Q: A phenylalanine on a helix, next to an exposed strand, marks this site on UPF0102 protein Athe_0977 from Caldicellulosiruptor bescii. How does the minibinder meet it?

Target: MNLKQVGRFGENLAVDFLIKHGYEILRTNFRCRLGEIDIIAKEDKTIVFVEVKTRKSLKFGLPSESVNFKKQLHIKKVAEYFIAYHLSQDKYLYRFDVVEIFIDGKNNVTKINLIKDAF

Starting binder: MTVVVRRVGDILYVSVDGRVPVPVYDLRRRRPLDPELLRFAARVLGFRSTRDLAAYVGALPDGAALEVNIVTREEARNQ

Structure prediction before any mutation:
């Protein structure tokens, strides 16, 4: 499985996982001129923007180092665009989550971290 | 919350939040040992059924585990 296949595999797993945990999926792979967001979902009254990271090793598995500041800014700008054009009312709460999926050398999932309100 | 399902020999064990692992499934006899905890683990780990969970973990090497953590940013820093 090449790097592209691993990333898309992780996103599909994250979608299934989030659904099982009460998230309603609104969009996947949302793109605009400002960038892209892997998953946009809703948990209760909160719109959740989710970054999915797939890792083949646990050598550097600390959640606190997961999304760099430049990436966070890009995600926030795309989220702002989504809110402006797809959510005409401001009565939703907004949150940024991270899903980390760890796989071994045989592509078995060994660990899933859902980090709510990650940034 | 952390849930770990680990295969040890022919038995699957579940641990919740670092508590003592509980045997939940016998792979050789293909039967639950703790049906309620097994169902809970399947739900948290995102499996459709306990059978799917047992099949997945049972195909892993002896000693292997599947772990799920659901935390906030602050909780993740304290781990």

A: All structures and binding effects here are computed rather than measured, so they may be mistaken. Binder residues 67 to 73 pair with target residues 110 to 116 through backbone hydrogen bonds. The binder's Val68 and Ile70 rest against that phenylalanine, target Phe17.

Q: What do Y56L and A65L do together?

A: Tyr56, in the binder's second helix, hydrogen-bonds to the backbone of target Val109, while Ala65, on the pairing strand, grazes target Thr110. Predicted affinity falls. Leu56 has no stable target contact, and Leu65 adds none. The lost bond is a plausible cause, though neither substitution is isolated.

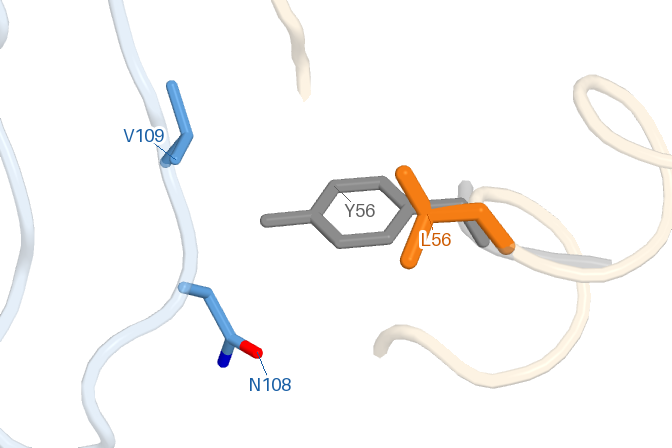
Y56L is shown near target Asn108 and Val109, with the old side chain gray, the new one orange and target residues blue. These views use one predicted model apiece and draw its polar contacts as dashes; only those that persist from model to model count as bonds in the text.

Q: And I70L?

A: Ile70, on the pairing strand, lies against target Phe17, His21 and Leu114. Leucine is computed to be unfavorable. No reliable bound arrangement emerges, so a need for isoleucine's shape is only a guess.

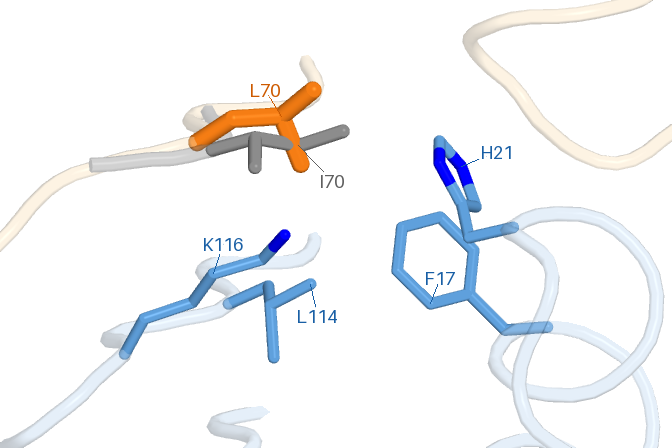
I70L is shown with target Phe17, His21, Leu114 and Lys116.

Q: What about L45Y?

A: Leu45, in the binder's first helix, just brushes target Phe17. Predicted binding is about the same, and the start is kept. Tyrosine also stays at the margin, apparently making little use of its ring. Binder Arg73 loses its bond to the backbone of target Ala118.

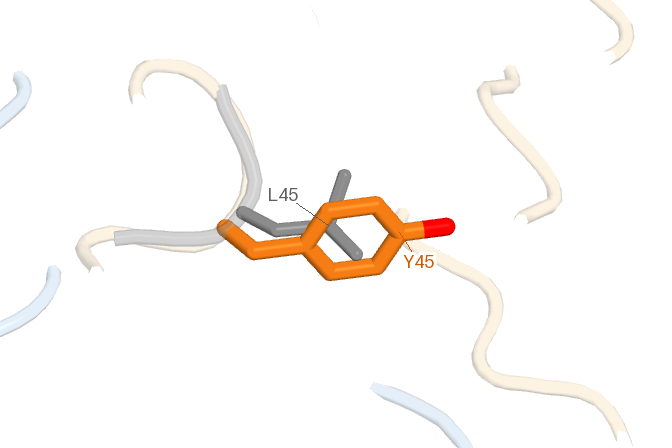
L45Y is shown with no target residue close enough to draw.

Q: How do L60F and V71L fare?

A: Binder Leu60, in a loop, touches target Asn108. Val71, on the strand, pairs with target Leu114 and Lys116 and leans on Ile115. The design comes out level in the prediction. Phe60 still meets Asn108, and Leu71 keeps the backbone bonds. Binder Ala76 takes over the Ile115 contact while Ile70 leaves target Phe17, so gains and losses may cancel.

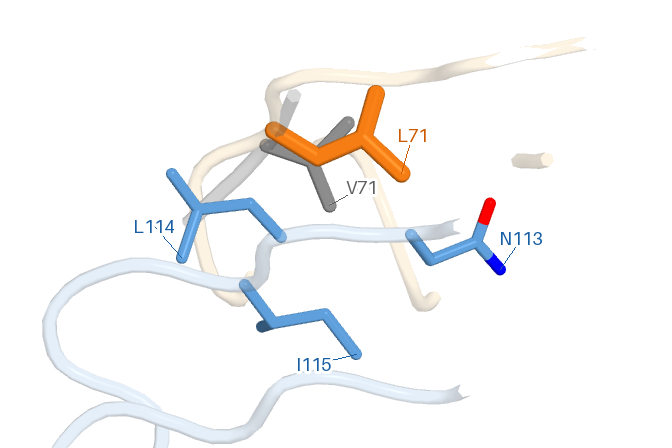
V71L appears beside target Asn113, Leu114 and Ile115.

Q: And A65N with V71F?

A: Binder Ala65 skims target Thr110, and Val71 rests on target Ile115. Predicted affinity hardly moves. Asn65 remains peripheral, Phe71 gives up Ile115, and binder Arg73 loses its bond to target Ala118. The strand pairing at 71 survives, which may explain the tolerance.

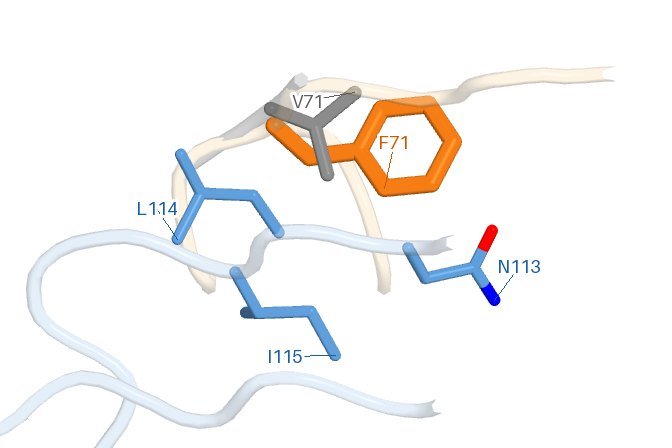
V71F appears beside target Asn113, Leu114 and Ile115.

Q: What happens with L66V and V71L?

A: On the binder strand, Leu66 contacts target Val109 and Thr110, and Val71 contacts Ile115. Predicted binding is stronger, making this the best design so far. Val66 only grazes its neighbours and Leu71 keeps its backbone bonds, while binder Ala76 reaches Ile115. Binder Arg73 gains a bond to the backbone of target Asp117 and a contact with Phe119, suggesting that its helix seats better. V71L brings no net gain alongside L60F, so neither substitution can take sole credit.

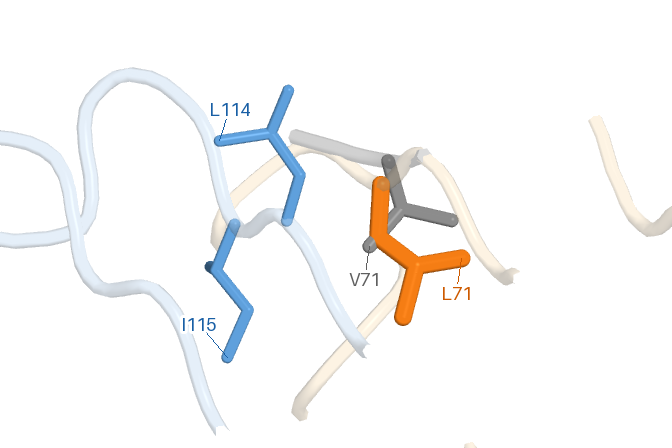
V71L is drawn with target Leu114 and Ile115.

Q: Building on that pair, what does E67R do?

A: Binder Glu67 pairs with target Thr110 and Ile112 and lies against Lys111. Arginine is predicted to impair binding. The contacts persist, so the likely cost is a positive charge placed beside the lysine.

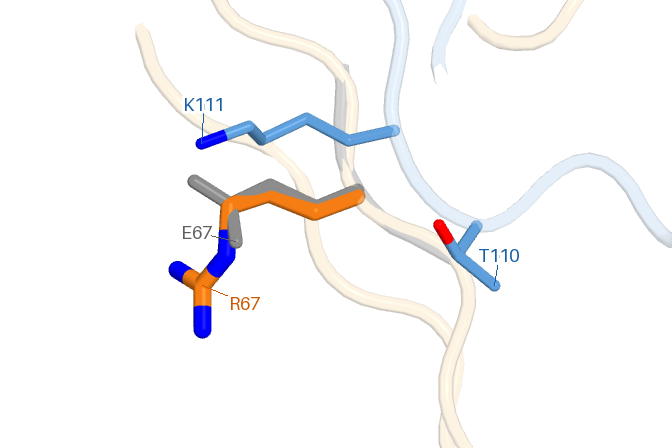
E67R is drawn with target Thr110 and Lys111.

Q: And E67T?

A: This replaces the same glutamate beside target Lys111, and is computed to be about neutral, so Glu67 stays. Threonine keeps those contacts; binder Asn69 settles against target Asn113, and Val44 eases off target His21. A negative charge seems dispensable here.

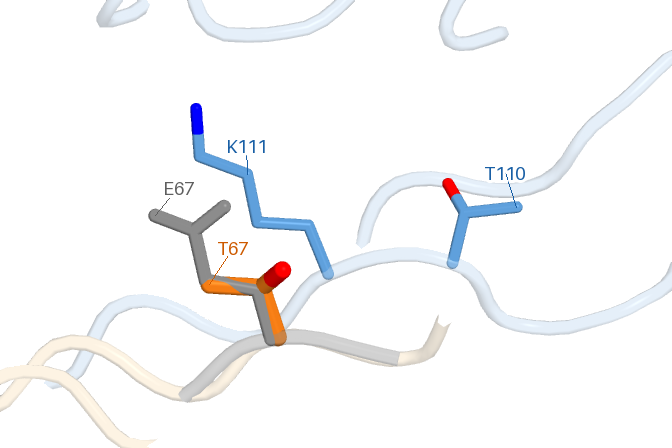
E67T is drawn with target Thr110 and Lys111.

Q: What about L71T?

A: Binder Leu71 makes backbone bonds with target Leu114 and Lys116. Threonine comes out behind in the prediction. Those bonds hold and binder Asn69 nestles against target Asn113, but Arg73 loses target Asp117 and Phe119, and Ala76 loses target Ile115. Leucine may help position the binder helix that follows it.

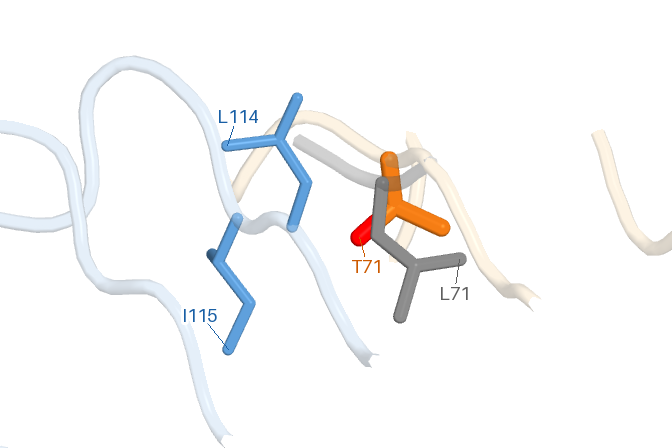
L71T is shown beside target Leu114 and Ile115.

Q: How does Y56F fare?

A: Binder Tyr56 bonds to the backbone of target Val109. Predicted affinity falls sharply. Phenylalanine rests on Val109, and binder Asn69 gains packing with target Asn113, but the hydrogen bond is gone. Since only the hydroxyl is removed, that bond probably matters greatly.

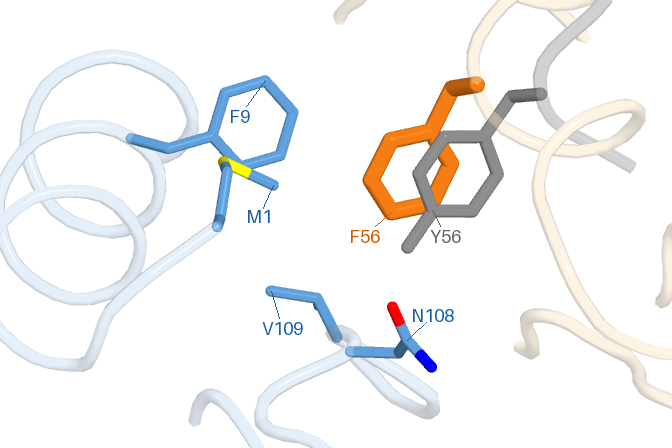
Y56F is shown with target Met1, Phe9, Asn108 and Val109.

Q: And V66I?

A: Binder Val66 lightly touches target Val109 and Thr110. Predicted binding is essentially unchanged, so valine stays. Isoleucine meets Val109 more fully, and binder Arg48 forms a salt bridge with target Asp16. The contacts don't explain why these additions bring no gain.

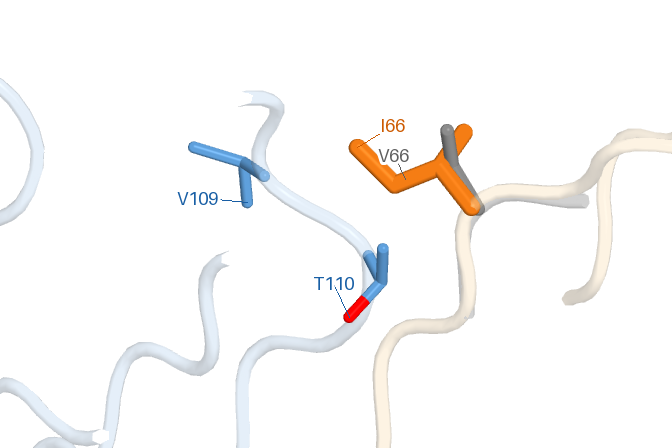
V66I appears with target Val109 and Thr110.

Q: What does L71H do?

A: Binder Leu71 pairs with target Leu114 and Lys116. With histidine, predicted binding is weaker. The pairing remains and binder Asn69 gains packing with target Asn113, but Val44 eases off target His21, and Arg73 again loses target Asp117 and Phe119. As with threonine, a more polar residue may unsettle the following helix.

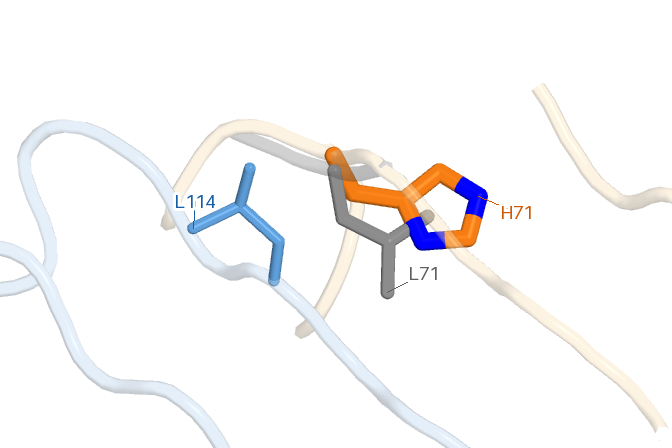
L71H appears next to target Leu114.

Q: And F40Y?

A: Phe40, in the binder's first helix, has no lasting contact with the target. Predicted affinity holds steady, and phenylalanine is kept. Tyrosine makes no stable contact either, presumably lying too far away.

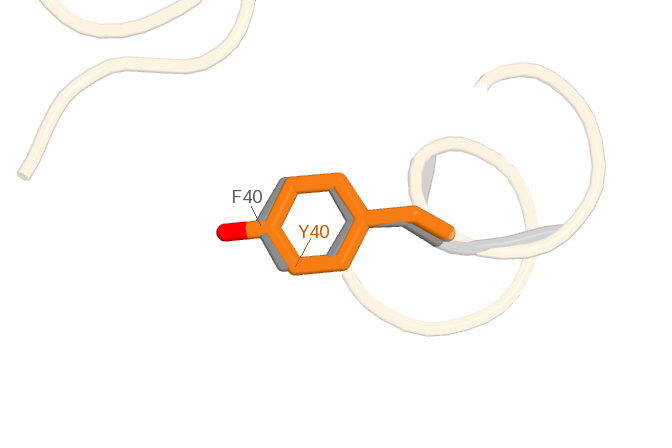
F40Y is shown with no target residue within drawing range.

Q: What about N69V?

A: Binder Asn69 pairs with target Ile112 and Leu114 and also hydrogen-bonds to Asn113. Valine is computed to be strongly unfavorable. There is no dependable structure to inspect, but valine's side chain cannot hydrogen-bond, which may outweigh its usual suitability for strands.

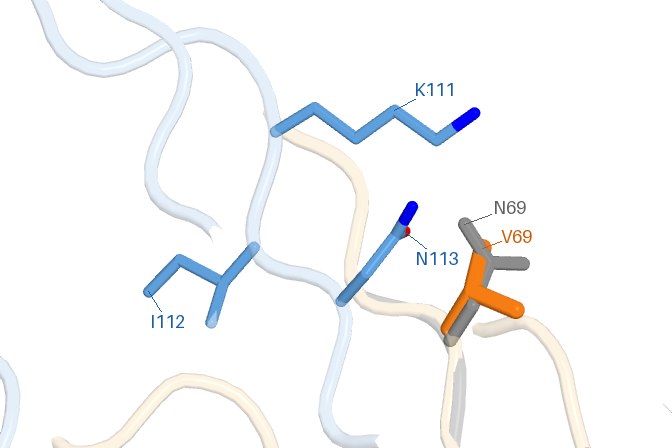
N69V is drawn with target Lys111, Ile112 and Asn113.

Q: How does R48D fare?

A: Arg48, in a binder loop, scarcely reaches target Lys20. Predicted affinity rises, and this becomes the best design so far. Aspartate forms a salt bridge with Lys20, and binder Asn69 gains packing with target Asn113. Exchanging like charges for opposite ones is the likely benefit.

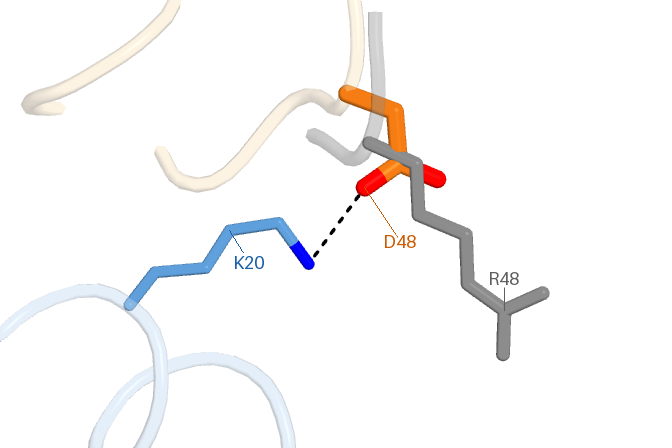
R48D is drawn beside target Lys20.

Q: From there, what do D48W and Y56E do?

A: Binder Asp48 bridges to target Lys20, and Tyr56 bonds to target Val109. The design comes out far behind in the prediction. Trp48 lies against the lysine without pairing charges, and Glu56 finds no steady partner. Either loss could contribute.

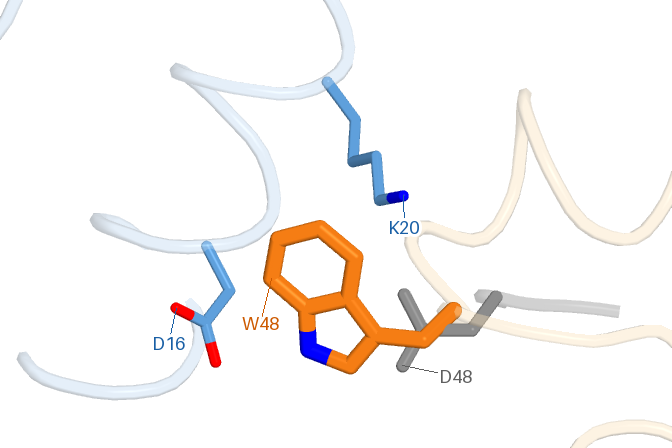
D48W is shown with target Asp16 and Lys20.

Q: And I70Q?

A: Binder Ile70 now rests on target His21 and Leu114. The substitution is predicted to impair binding. Glutamine trades His21 for target Lys116, and binder Leu71 touches target Asn113, but Arg73 loses its backbone pairing with Lys116. Given the leucine result, both shape and hydrophobicity may count.

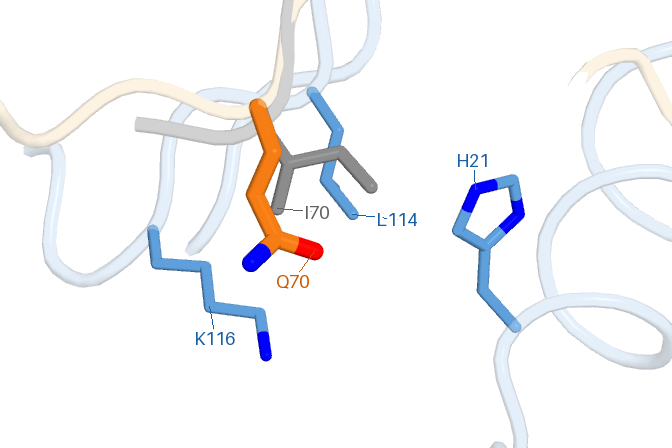
I70Q is shown with target His21, Leu114 and Lys116.

Q: What happens with A65L and V68M?

A: On the binder strand, Ala65 brushes target Thr110 and Val68 sits against Phe17. Predicted binding weakens. Both contacts persist, and binder Ile70 reaches target Lys116 while Arg73 loses its pairing there. The longer methionine might shift the strand, but Leu65 could also be responsible.

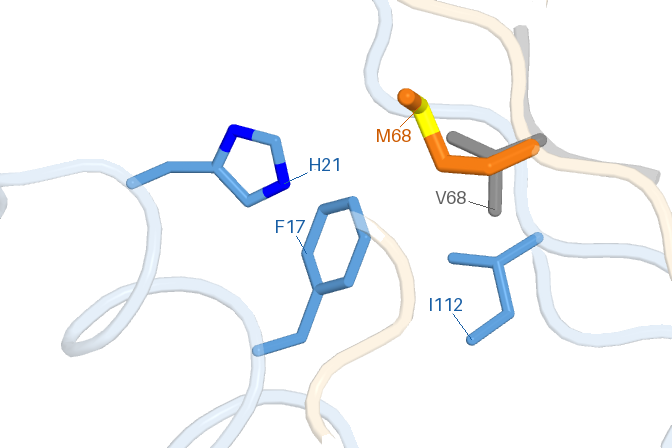
V68M appears with target Phe17, His21 and Ile112.

Q: What about G46A?

A: Gly46, in a binder loop, only grazes target Lys20. Alanine is predicted to improve binding and is carried forward. It contacts both target Phe17 and Lys20, so its methyl group probably fills a small gap against the target helix.

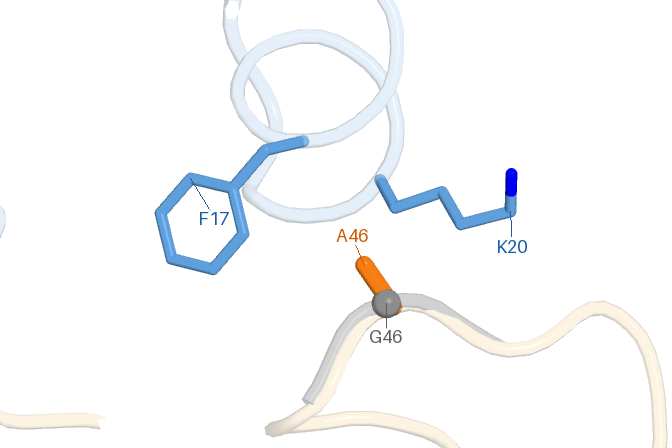
G46A appears with target Phe17 and Lys20.

Q: Which design is best overall?

A: The one carrying G46A, R48D, L66V and V71L. It comes out far ahead of the start in the prediction, with a confidently modelled interface.

Its sequence: MTVVVRRVGDILYVSVDGRVPVPVYDLRRRRPLDPELLRFAARVLAFDSTRDLAAYVGALPDGAAVEVNILTREEARNQ

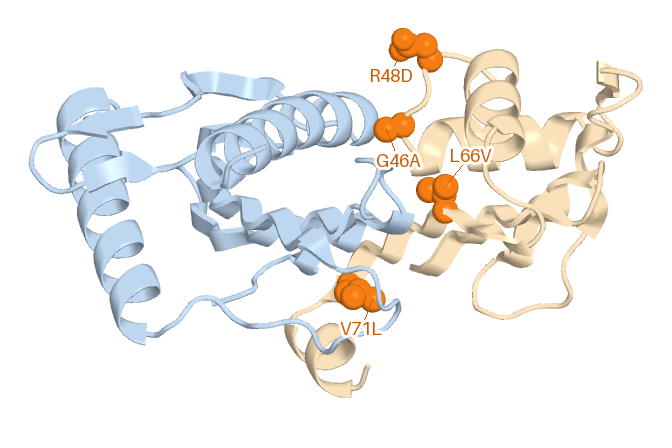
The whole final complex is shown with the target pale blue, the binder pale orange and side chains that differ from the start as orange spheres.

Q: So what does this target want from a binder?

A: The predictions favor a strand paired with target residues 110 to 116. Along that binder strand, they favor keeping Val68 against target Phe17, Asn69 bonded to target Asn113, and isoleucine at 70, although it has no steady target contact in the final model. Valine at 66 with leucine at 71 accompanies a closer fit of the following helix, where binder Arg73 and Ala76 meet target Phe119 and Ile115.

Away from the strand, they favor tyrosine at binder position 56 for its bond to target Val109, a small nonpolar side chain at 46, and a negative charge at 48 facing target Lys20. They disfavor arginine at 67, threonine or histidine at 71, and leucine or glutamine at 70. Above all, they argue against removing the binder's Tyr56 hydroxyl or replacing its Asn69 with valine.